# Substitutions in a minibinder against ribosomal RNA large subunit methyltransferase H

The target was ribosomal RNA large subunit methyltransferase H from Alphaproteobacteria.

Target sequence: MCEAMEIVIKALGKEKSREIKQLAQEYLIRTRWHISVIEHELNKNLSENEQKLQEGKWLMSNIPDNTFIYVLDEKGKQYTSHEFSGSLVKNQSIYKNIYFLIGGAFGLSEEVKQKANTLIAFGKMTFPHKLVRLMLVEQLYRAYSIVNGHPYHK

Starting binder sequence: DDDDDDDYGGGGDDDDYQLLAVFHFPKKSQEARRKIRRVIRKIKRKYPELKFKLRRYEDGGWYVIMMTPMDIDDEKLNLTKIVLEARKKFRKLR

Co-folded model of the target and the binder:
Amino acid sequence: MCEAMEIVIKALGKEKSREIKQLAQEYLIRTRWHISVIEHELNKNLSENEQKLQEGKWLMSNIPDNTFIYVLDEKGKQYTSHEFSGSLVKNQSIYKNIYFLIGGAFGLSEEVKQKANTLIAFGKMTFPHKLVRLMLVEQLYRAYSIVNGHPYHK
Amino acid sequence: DDDDDDDYGGGGDDDDYQLLAVFHFPKKSQEARRKIRRVIRKIKRKYPELKFKLRRYEDGGWYVIMMTPMDIDDEKLNLTKIVLEARKKFRKLR
């Protein structure tokens, strides 16, 4: 059988809503790729700039060599569902690891954006960062469905 | 189905935990379940803070939900390294 794709999502802010956690969990269970979601929250009163820097250092930490890095940014490239699934499959064939990085409420440091292989967006509208995380989880299930021929994507 | 469900660690409410990873295993056998349980217990012994749920898909096969307390400090306990370590151990069972 095909090796399961392995994806790590690193995201600022811890999701505290039971209903949102449950919905995300349901998508992750249905996506039979190995997906990890690592959440981080700074517990300090920092200036906006210092918070972005510290969040950026965390986002970039512990990323293995040979990793394709998607960074979610509202000015990033917009994909159709088929283009997104195709991008994942292509990058899995080239890189050992796939990471998604999602910044916090103050956005991303320039260092994080420069580390990205690709910046991606879900459209031109602005979304709260925790909603972007949930949308990513749903889009990963959609991509999985396309790759495996499941009827979820119509 | 309910007879195959196992929980490991964490006497608290699920709301006190966050999902860290999901692992999937296509083999349907009880032998596969026993091997998965052994890996869970090994990881749990090293990282007692973690909570695990072992469940079966309706079409067979197994999945493991690995969770960490919401209040865990990932600067003290490197969650990325834990995920990668767990992946290595579970990959041997696939």
């Amino acid at each position: 059988m095909c090796e399961a794709m392995e994806i790590v999502i690193k995201a600022l802010g811890k999701e505290k809503s039971r209903e949102i956690k449950q919905l995300a969990q349901e998508y992750l269970i249905r996506t039979r790729w190995h997906i990890s979601v690592i959440e981080h929250e700074l517990n300090k009163n920092l200036s906006e700039n210092e918070q972005k820097l510290q969040e950026g250092k965390w986002l970039m930490s512990n990323i293995p060599d040979n990793t394709f890095i998607y960074v979610l940014d509202e000015k990033g490239k917009q994909y159709t569902s088929h283009e997104f699934s195709g991008s994942l499959v292509k990058n899995q064939s080239i890189y050992k690891n796939i990471y998604f990085l999602i910044g916090g409420a103050f956005g991303l440091s320039e260092e994080v954006k420069q580390k990205a292989n690709t910046l991606i967006a879900f459209g031109k509208m602005t979304f709260p960062h925790k909603l972007v995380r949930l949308m990513l989880v749903e889009q990963l299930y959609r991509a999985y469905s396309i790759v495996n021929g499941h009827p979820y994507h119509k | 189905d309910d007879d195959d469900d196992d929980d490991y660690g964490g006497g608290g409410d699920d709301d006190d935990y966050q999902l860290l990873a999901v692992f999937h295993f296509p083999k349907k056998s009880q032998e596969a379940r026993r091997k998965i349980r052994r890996v869970i217990r090994k990881i749990k012994r090293k990282y007692p803070e973690l909570k695990f749920k072992l469940r079966r898909y309706e079409d067979g096969g197994w999945y493991v939900i690995m969770m960490t307390p919401m209040d865990i400090d990932d600067e003290k306990l490197n969650l990325t390294k834990i995920v990668l370590e767990a992946r290595k151990k579970f990959r041997k069972l696939r």

All structures and binding effects described here were computed and would need confirmation by experiment.

## The binder's second helix and second strand

E75->I, T80->I and R94->K, compared with the starting design as baseline, were predicted to preserve affinity. In the binder's second helix, I80 kept threonine's contacts with target I38 and N62 and also reached K10. At the C-terminus, K94 lost arginine's hydrogen bond to target H34, while loop position 75 made no lasting contact in either form.

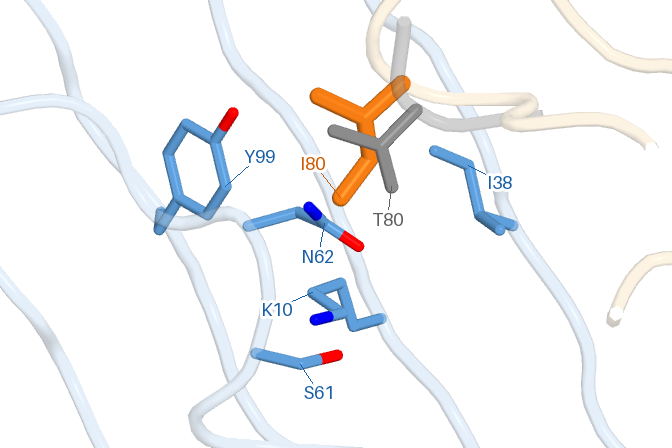
T80->I beside target K10, I38 and N62, with the old side chain gray, the new one orange and target residues blue. In every panel, a dashed line is a polar contact in that particular model; the text follows the consensus of the predictions, so the two can differ.

In the F23->I, R87->K, R91->Q variant, the binder's modelled hold on the target was essentially unchanged. On the second strand, I23 only grazed target H34. In the helix, K87 retained arginine's hydrogen bonds and formed a salt bridge with target E6, possibly offsetting the one that Q91 gave up.

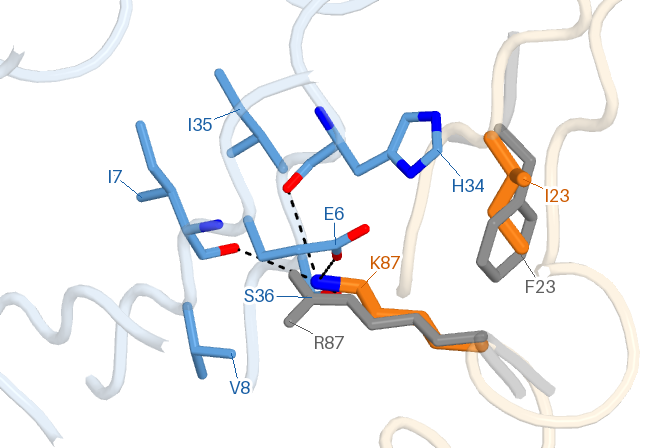
R87->K and F23->I with target E6, I7, H34 and S36.

V22->E, F23->L and I72->V together appeared detrimental to predicted binding. L23 still lay against target H34, and loop residue V72 kept its backbone bond to target K14. E22 preserved the strand pairing with target I35 but put a carboxylate against hydrophobic L28 and I29, a plausible cost that was not tested alone.

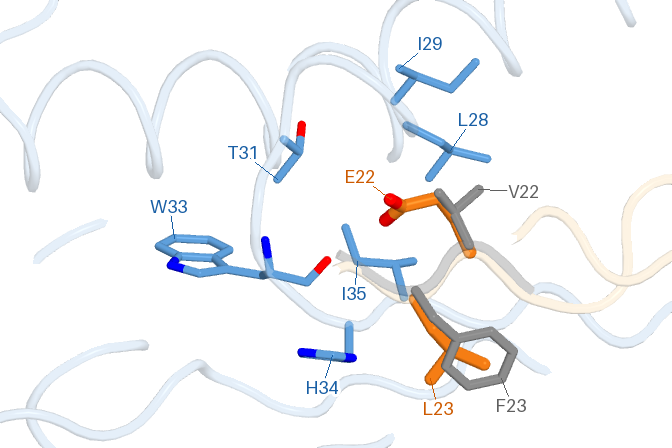
V22->E and F23->L with target L28, I29, H34 and I35.

L20->Y, D71->L and L79->I appeared to impair binding in the model. Strand residue Y20 remained paired with target V37 but left I38 to hydrogen-bond with Q25, and neighboring binder L19 lost its contacts with target Q25 and L28. Helix residue I79 still met target I38, and loop position 71 stayed unengaged, so the disturbance around position 20 seemed the likelier cause.

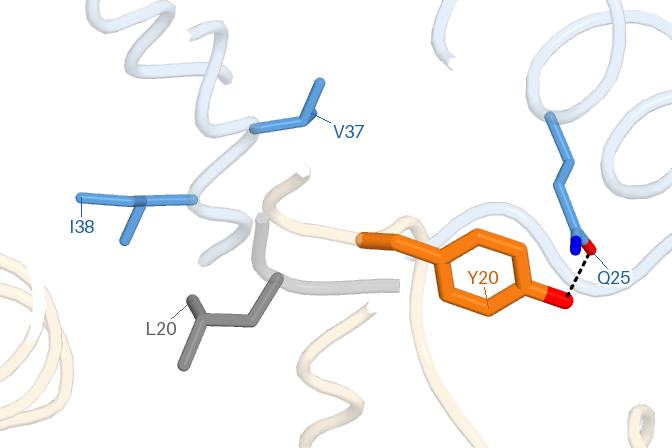
L20->Y with target Q25, V37 and I38.

With L19->S, L79->I and K81->F, the binder was expected to grip the target about as tightly as the baseline. S19 traded leucine's packing against the target helix at Q25 and L28 for a hydrogen bond to Q25, suggesting that a small polar residue could serve there. I79 kept its contact with target I38, and helix position 81 made no persistent contact before or after.

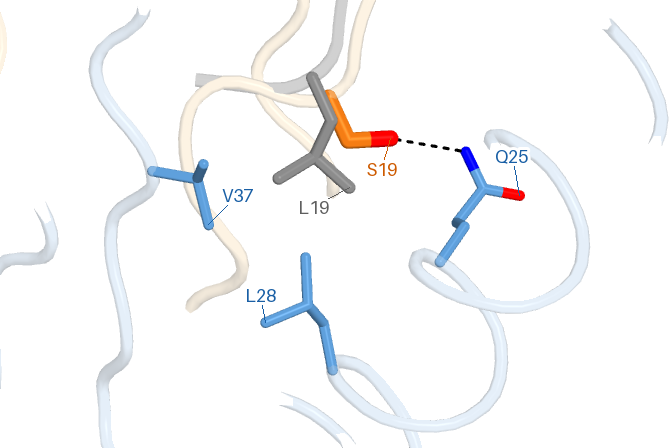
L19->S with target Q25, L28 and V37.

## The flanks of the strand pairing

Y57->M, D74->E and L84->Y were predicted to preserve affinity. On the binder's third strand, M57 stayed against target R32 but lost tyrosine's contacts with I29. Loop residue E74 kept the hydrogen bond to target H40 and gained a salt bridge with K14, perhaps in compensation. Helix position 84 remained peripheral.

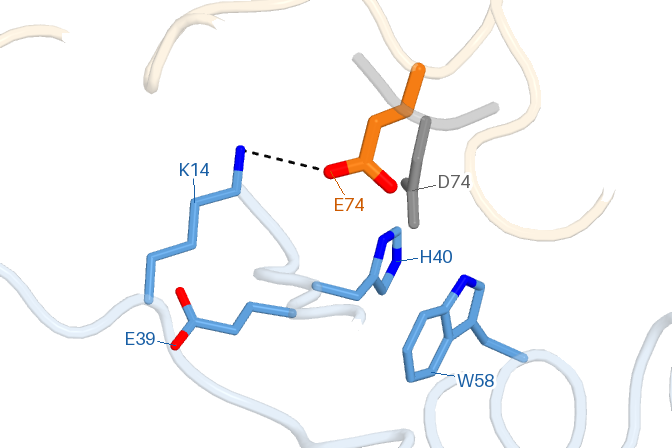
D74->E with target K14, E39, H40 and W58.

In the I65->L, V83->H variant, the computed hold on the target was about the same. L65, on the fourth strand, rested on target Q25 and I29 as isoleucine had. Helix residue H83 kept valine's contacts, reached target V8 and hydrogen-bonded to S36, but these additions brought no evident advantage.

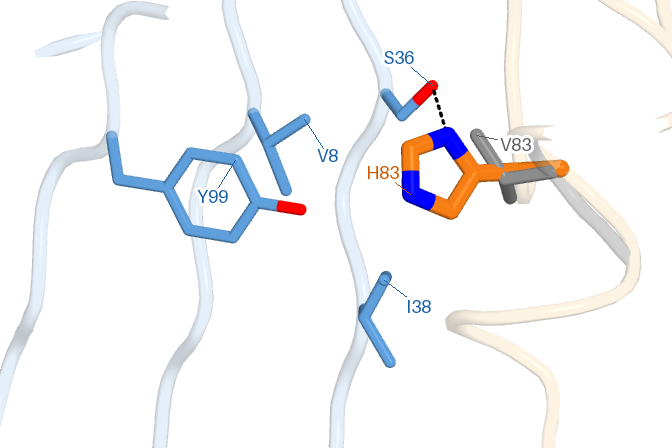
V83->H with target V8, S36 and I38.

L20->K, Y63->I and L79->I appeared severely detrimental to predicted binding. K20 formed a salt bridge with target E39, but both it and I79 left I38, and binder D15 and Y17 lost their backbone bonds to target K21. Fourth-strand residue I63 still touched target I29. Since L79->I had been tolerated in one earlier candidate, losing L20 was the stronger suspect; the new charge pair apparently could not replace hydrophobic packing.

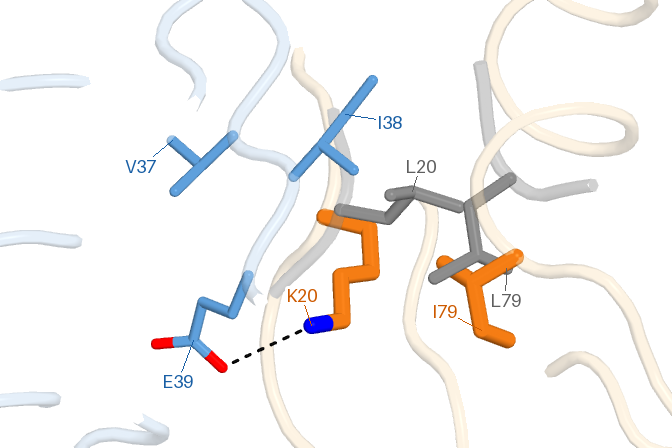
L20->K and L79->I with target V37, I38 and E39.

D15->E, M70->H and R87->I appeared to have little net effect on modelled binding. In the loops, E15 kept the salt bridge with target R18 but lost the backbone bond to K21, which H70 now engaged in place of K16. I87 retained only packing on target E6, suggesting that arginine's hydrogen bonds were dispensable in this setting.

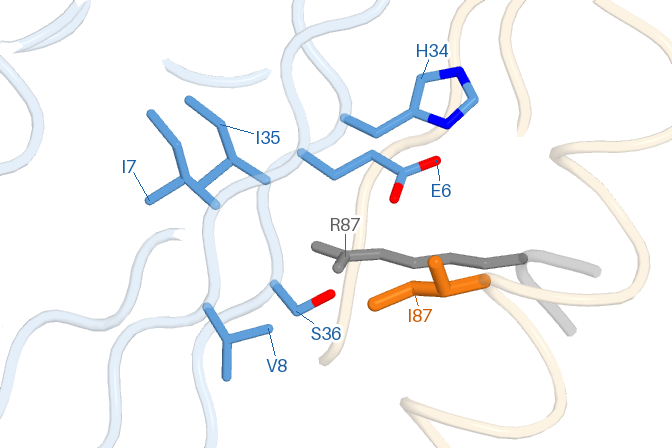
R87->I with target E6, I7, H34 and S36.

Once L20->E, E75->L and R87->H were made, the binder was expected to grip more loosely than the baseline. L75 gained contact with target H40, and H87 kept a hydrogen bond to S36 while losing those to the target backbone. E20 stayed paired with target V37 but, like tyrosine and lysine before it, no longer covered I38. That recurring loss was the simplest explanation.

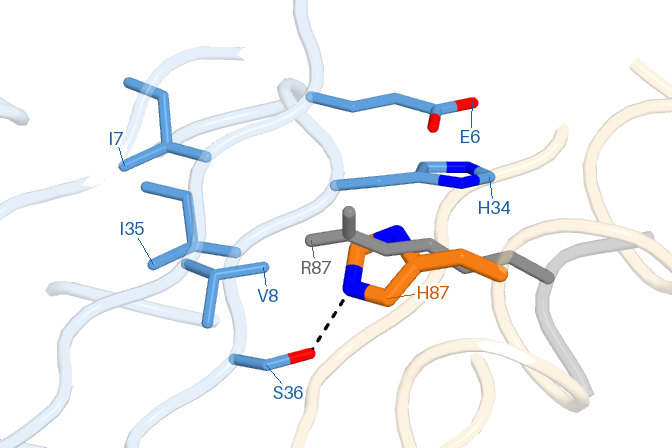
R87->H with target E6, H34 and S36.

## The regions around target K10, K14 and E6

L79->K and T80->D were predicted to enhance affinity, and this candidate became the baseline. D80 gave up threonine's contact with target I38 for a salt bridge with K10. K79 still lay on I38, as lysine's long aliphatic stem allows, and hydrogen-bonded to the backbone of target E39. It also approached the like charge of target K14, which binder D74 now bridged. The added polar pairing probably outweighed that repulsion, although neither substitution was tested alone.

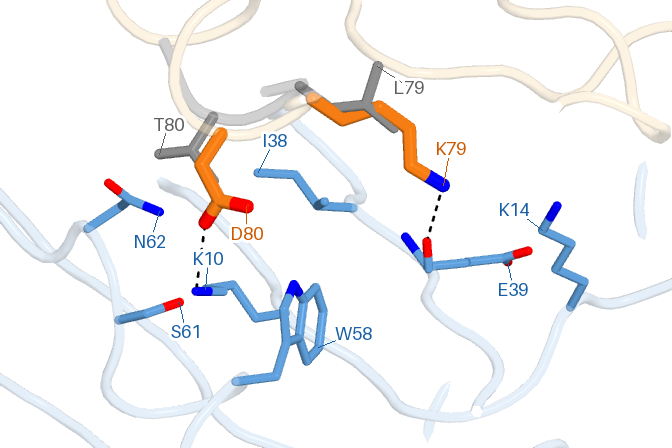
T80->D and L79->K with target K10, K14, I38, E39 and N62.

In the Y57->H, D59->A, R94->A variant, the predicted hold matched that of the new baseline. H57 kept the hydrogen bond to the backbone of target I29. Loop residue A59 lost the salt bridge with target R32 but bonded to it through the backbone. A94 shed arginine's contacts with target A4, E6 and H34, so neither charged side chain seemed essential.

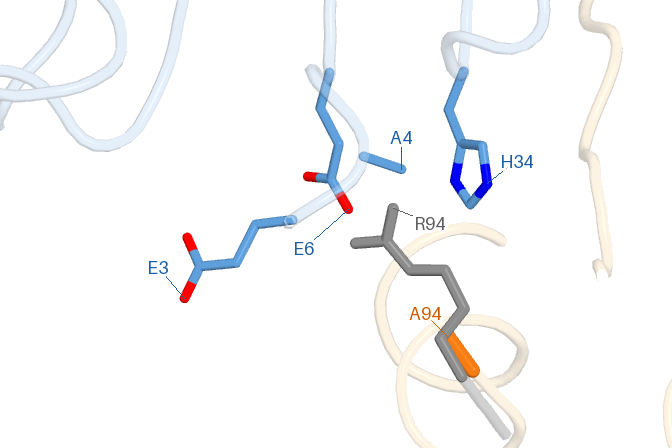
R94->A with target E3, A4, E6 and H34.

I72->L and D74->L appeared detrimental to computed binding. L72 lost the backbone bond to target K14, while L74 gave up the salt bridge with K14, the packing on H40 and the bond to the E41 backbone. Binder Q18 also parted from target E39. The loop seemed to depend on polar anchors that a second leucine could not supply.

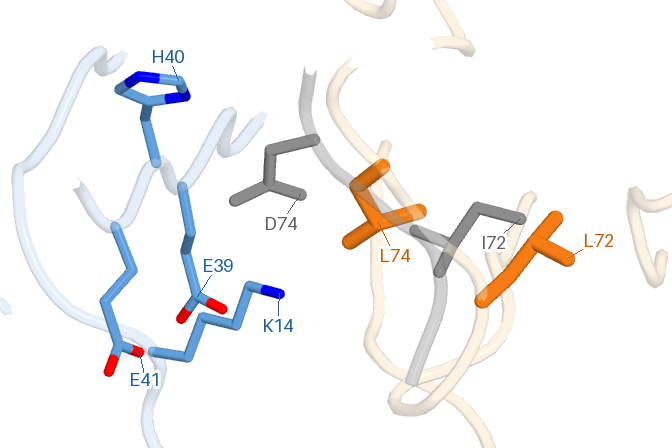
D74->L and I72->L with target K14, H40 and E41.

E75->L and R94->K appeared to leave predicted binding much as it was. Position 75 had no stable contact in either form, and K94 disengaged from the target as alanine had. This again suggested that the terminal arginine contributed little.

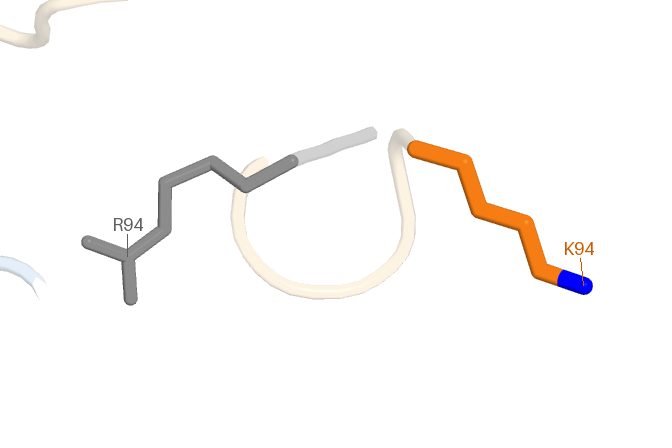
R94->K, with the old binder overlaid on the new pose and no target residue near enough to be drawn.

With L20->Y, D74->N and R87->K, the binder was expected to grip far more loosely than the baseline, and its pose shifted. Y20 again left target I38, neutral N74 lost the salt bridge with K14, and K87 lost the one with E6. Binder E75 now met target K10, I38 and W58. Lysine had been tolerated at 87 earlier, so positions 20 and 74 were the likelier causes, though the shift complicated attribution.

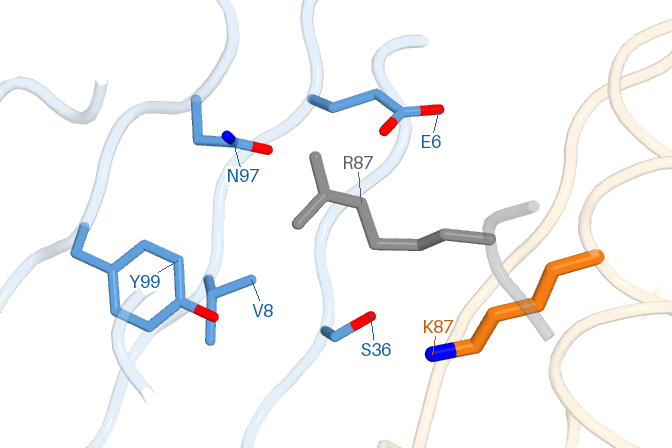
R87->K with target E6, V8, S36 and N97.

D59->Q and D80->P were predicted to reduce affinity. Q59 lost the salt bridge with target R32, a loss tolerated earlier with alanine. P80 packed against target I38, W58 and N62 but could not pair with K10, and binder K79 slipped off I38. The missing charge and proline's tendency to distort helices were both plausible contributors.

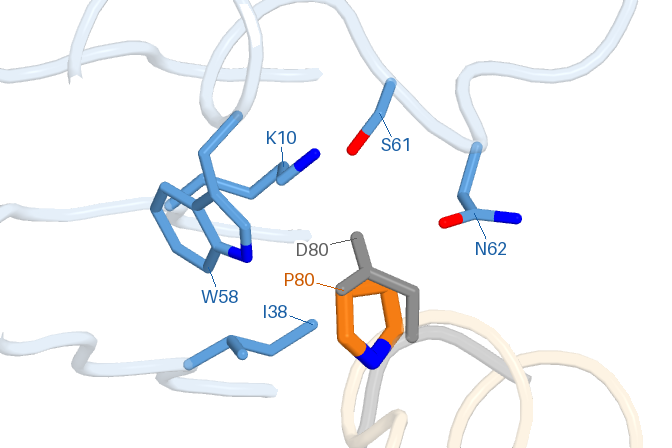
D80->P with target K10, I38, W58 and N62.

In the L19->T, R87->Q, R94->Y variant, the modelled hold was stronger, and all three substitutions were carried forward. T19 replaced leucine's packing with a hydrogen bond to target Q25, as serine had. Q87 kept only packing on target E6. Y94 lay against target E6 and H34 and hydrogen-bonded to E6 in place of arginine's salt bridge. Binder D80 also gained a hydrogen bond to target W58. The aromatic ring may have suited this surface better than flexible arginine, but no substitution could be credited alone.

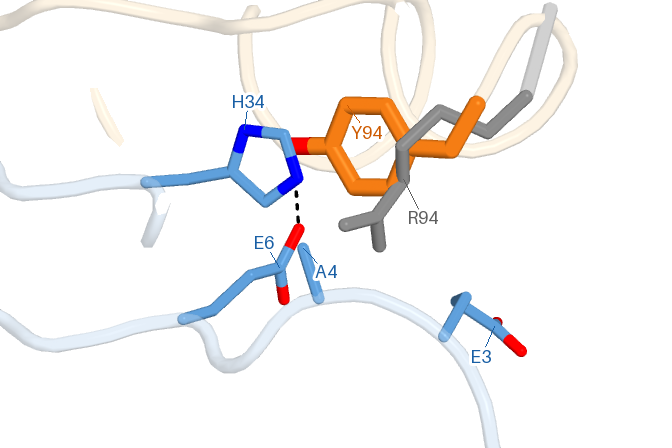
R94->Y with target E3, A4, E6 and H34.

## What the target wants from a binder

The best design carried L19->T, L79->K, T80->D, R87->Q and R94->Y. It had a confidently modelled interface and was predicted to bind better than the starting design.

Final binder sequence: DDDDDDDYGGGGDDDDYQTLAVFHFPKKSQEARRKIRRVIRKIKRKYPELKFKLRRYEDGGWYVIMMTPMDIDDEKLNKDKIVLEAQKKFRKLY

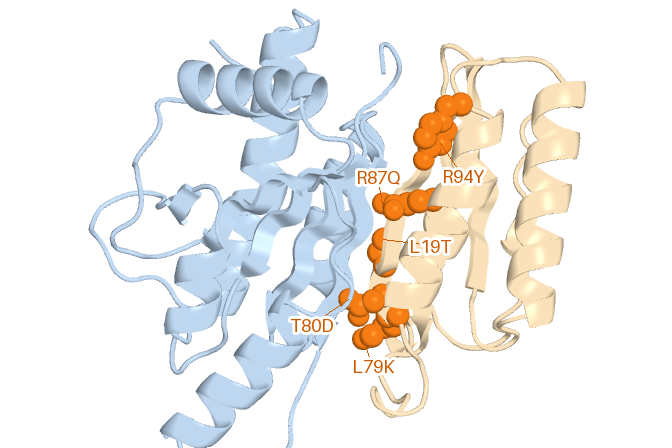
The final complex, with the target pale blue, the binder pale orange and side chains differing from the start as orange spheres.

The predictions favored a binder strand paired through positions 20 and 22 with target V37 and I35, with leucine at 20 covering I38 and valine at 22 against L28 and I29. Binder H24 engaged the target's T31 to H34 segment but was never varied. Beside this core, they favored acidic residues at 74 and 80 facing target K14 and K10, with lysine at 79 reaching across I38 to the E39 backbone. Threonine at 19 near target Q25, with glutamine at 87 and tyrosine at 94 near target E6, was favored as a set.

Positions 57, 87 and 94 accepted varied side chains. The predictions argued against charged or aromatic residues at 20, glutamate at 22, loss of the acid at 74 and proline at 80, although each was seen only alongside other substitutions.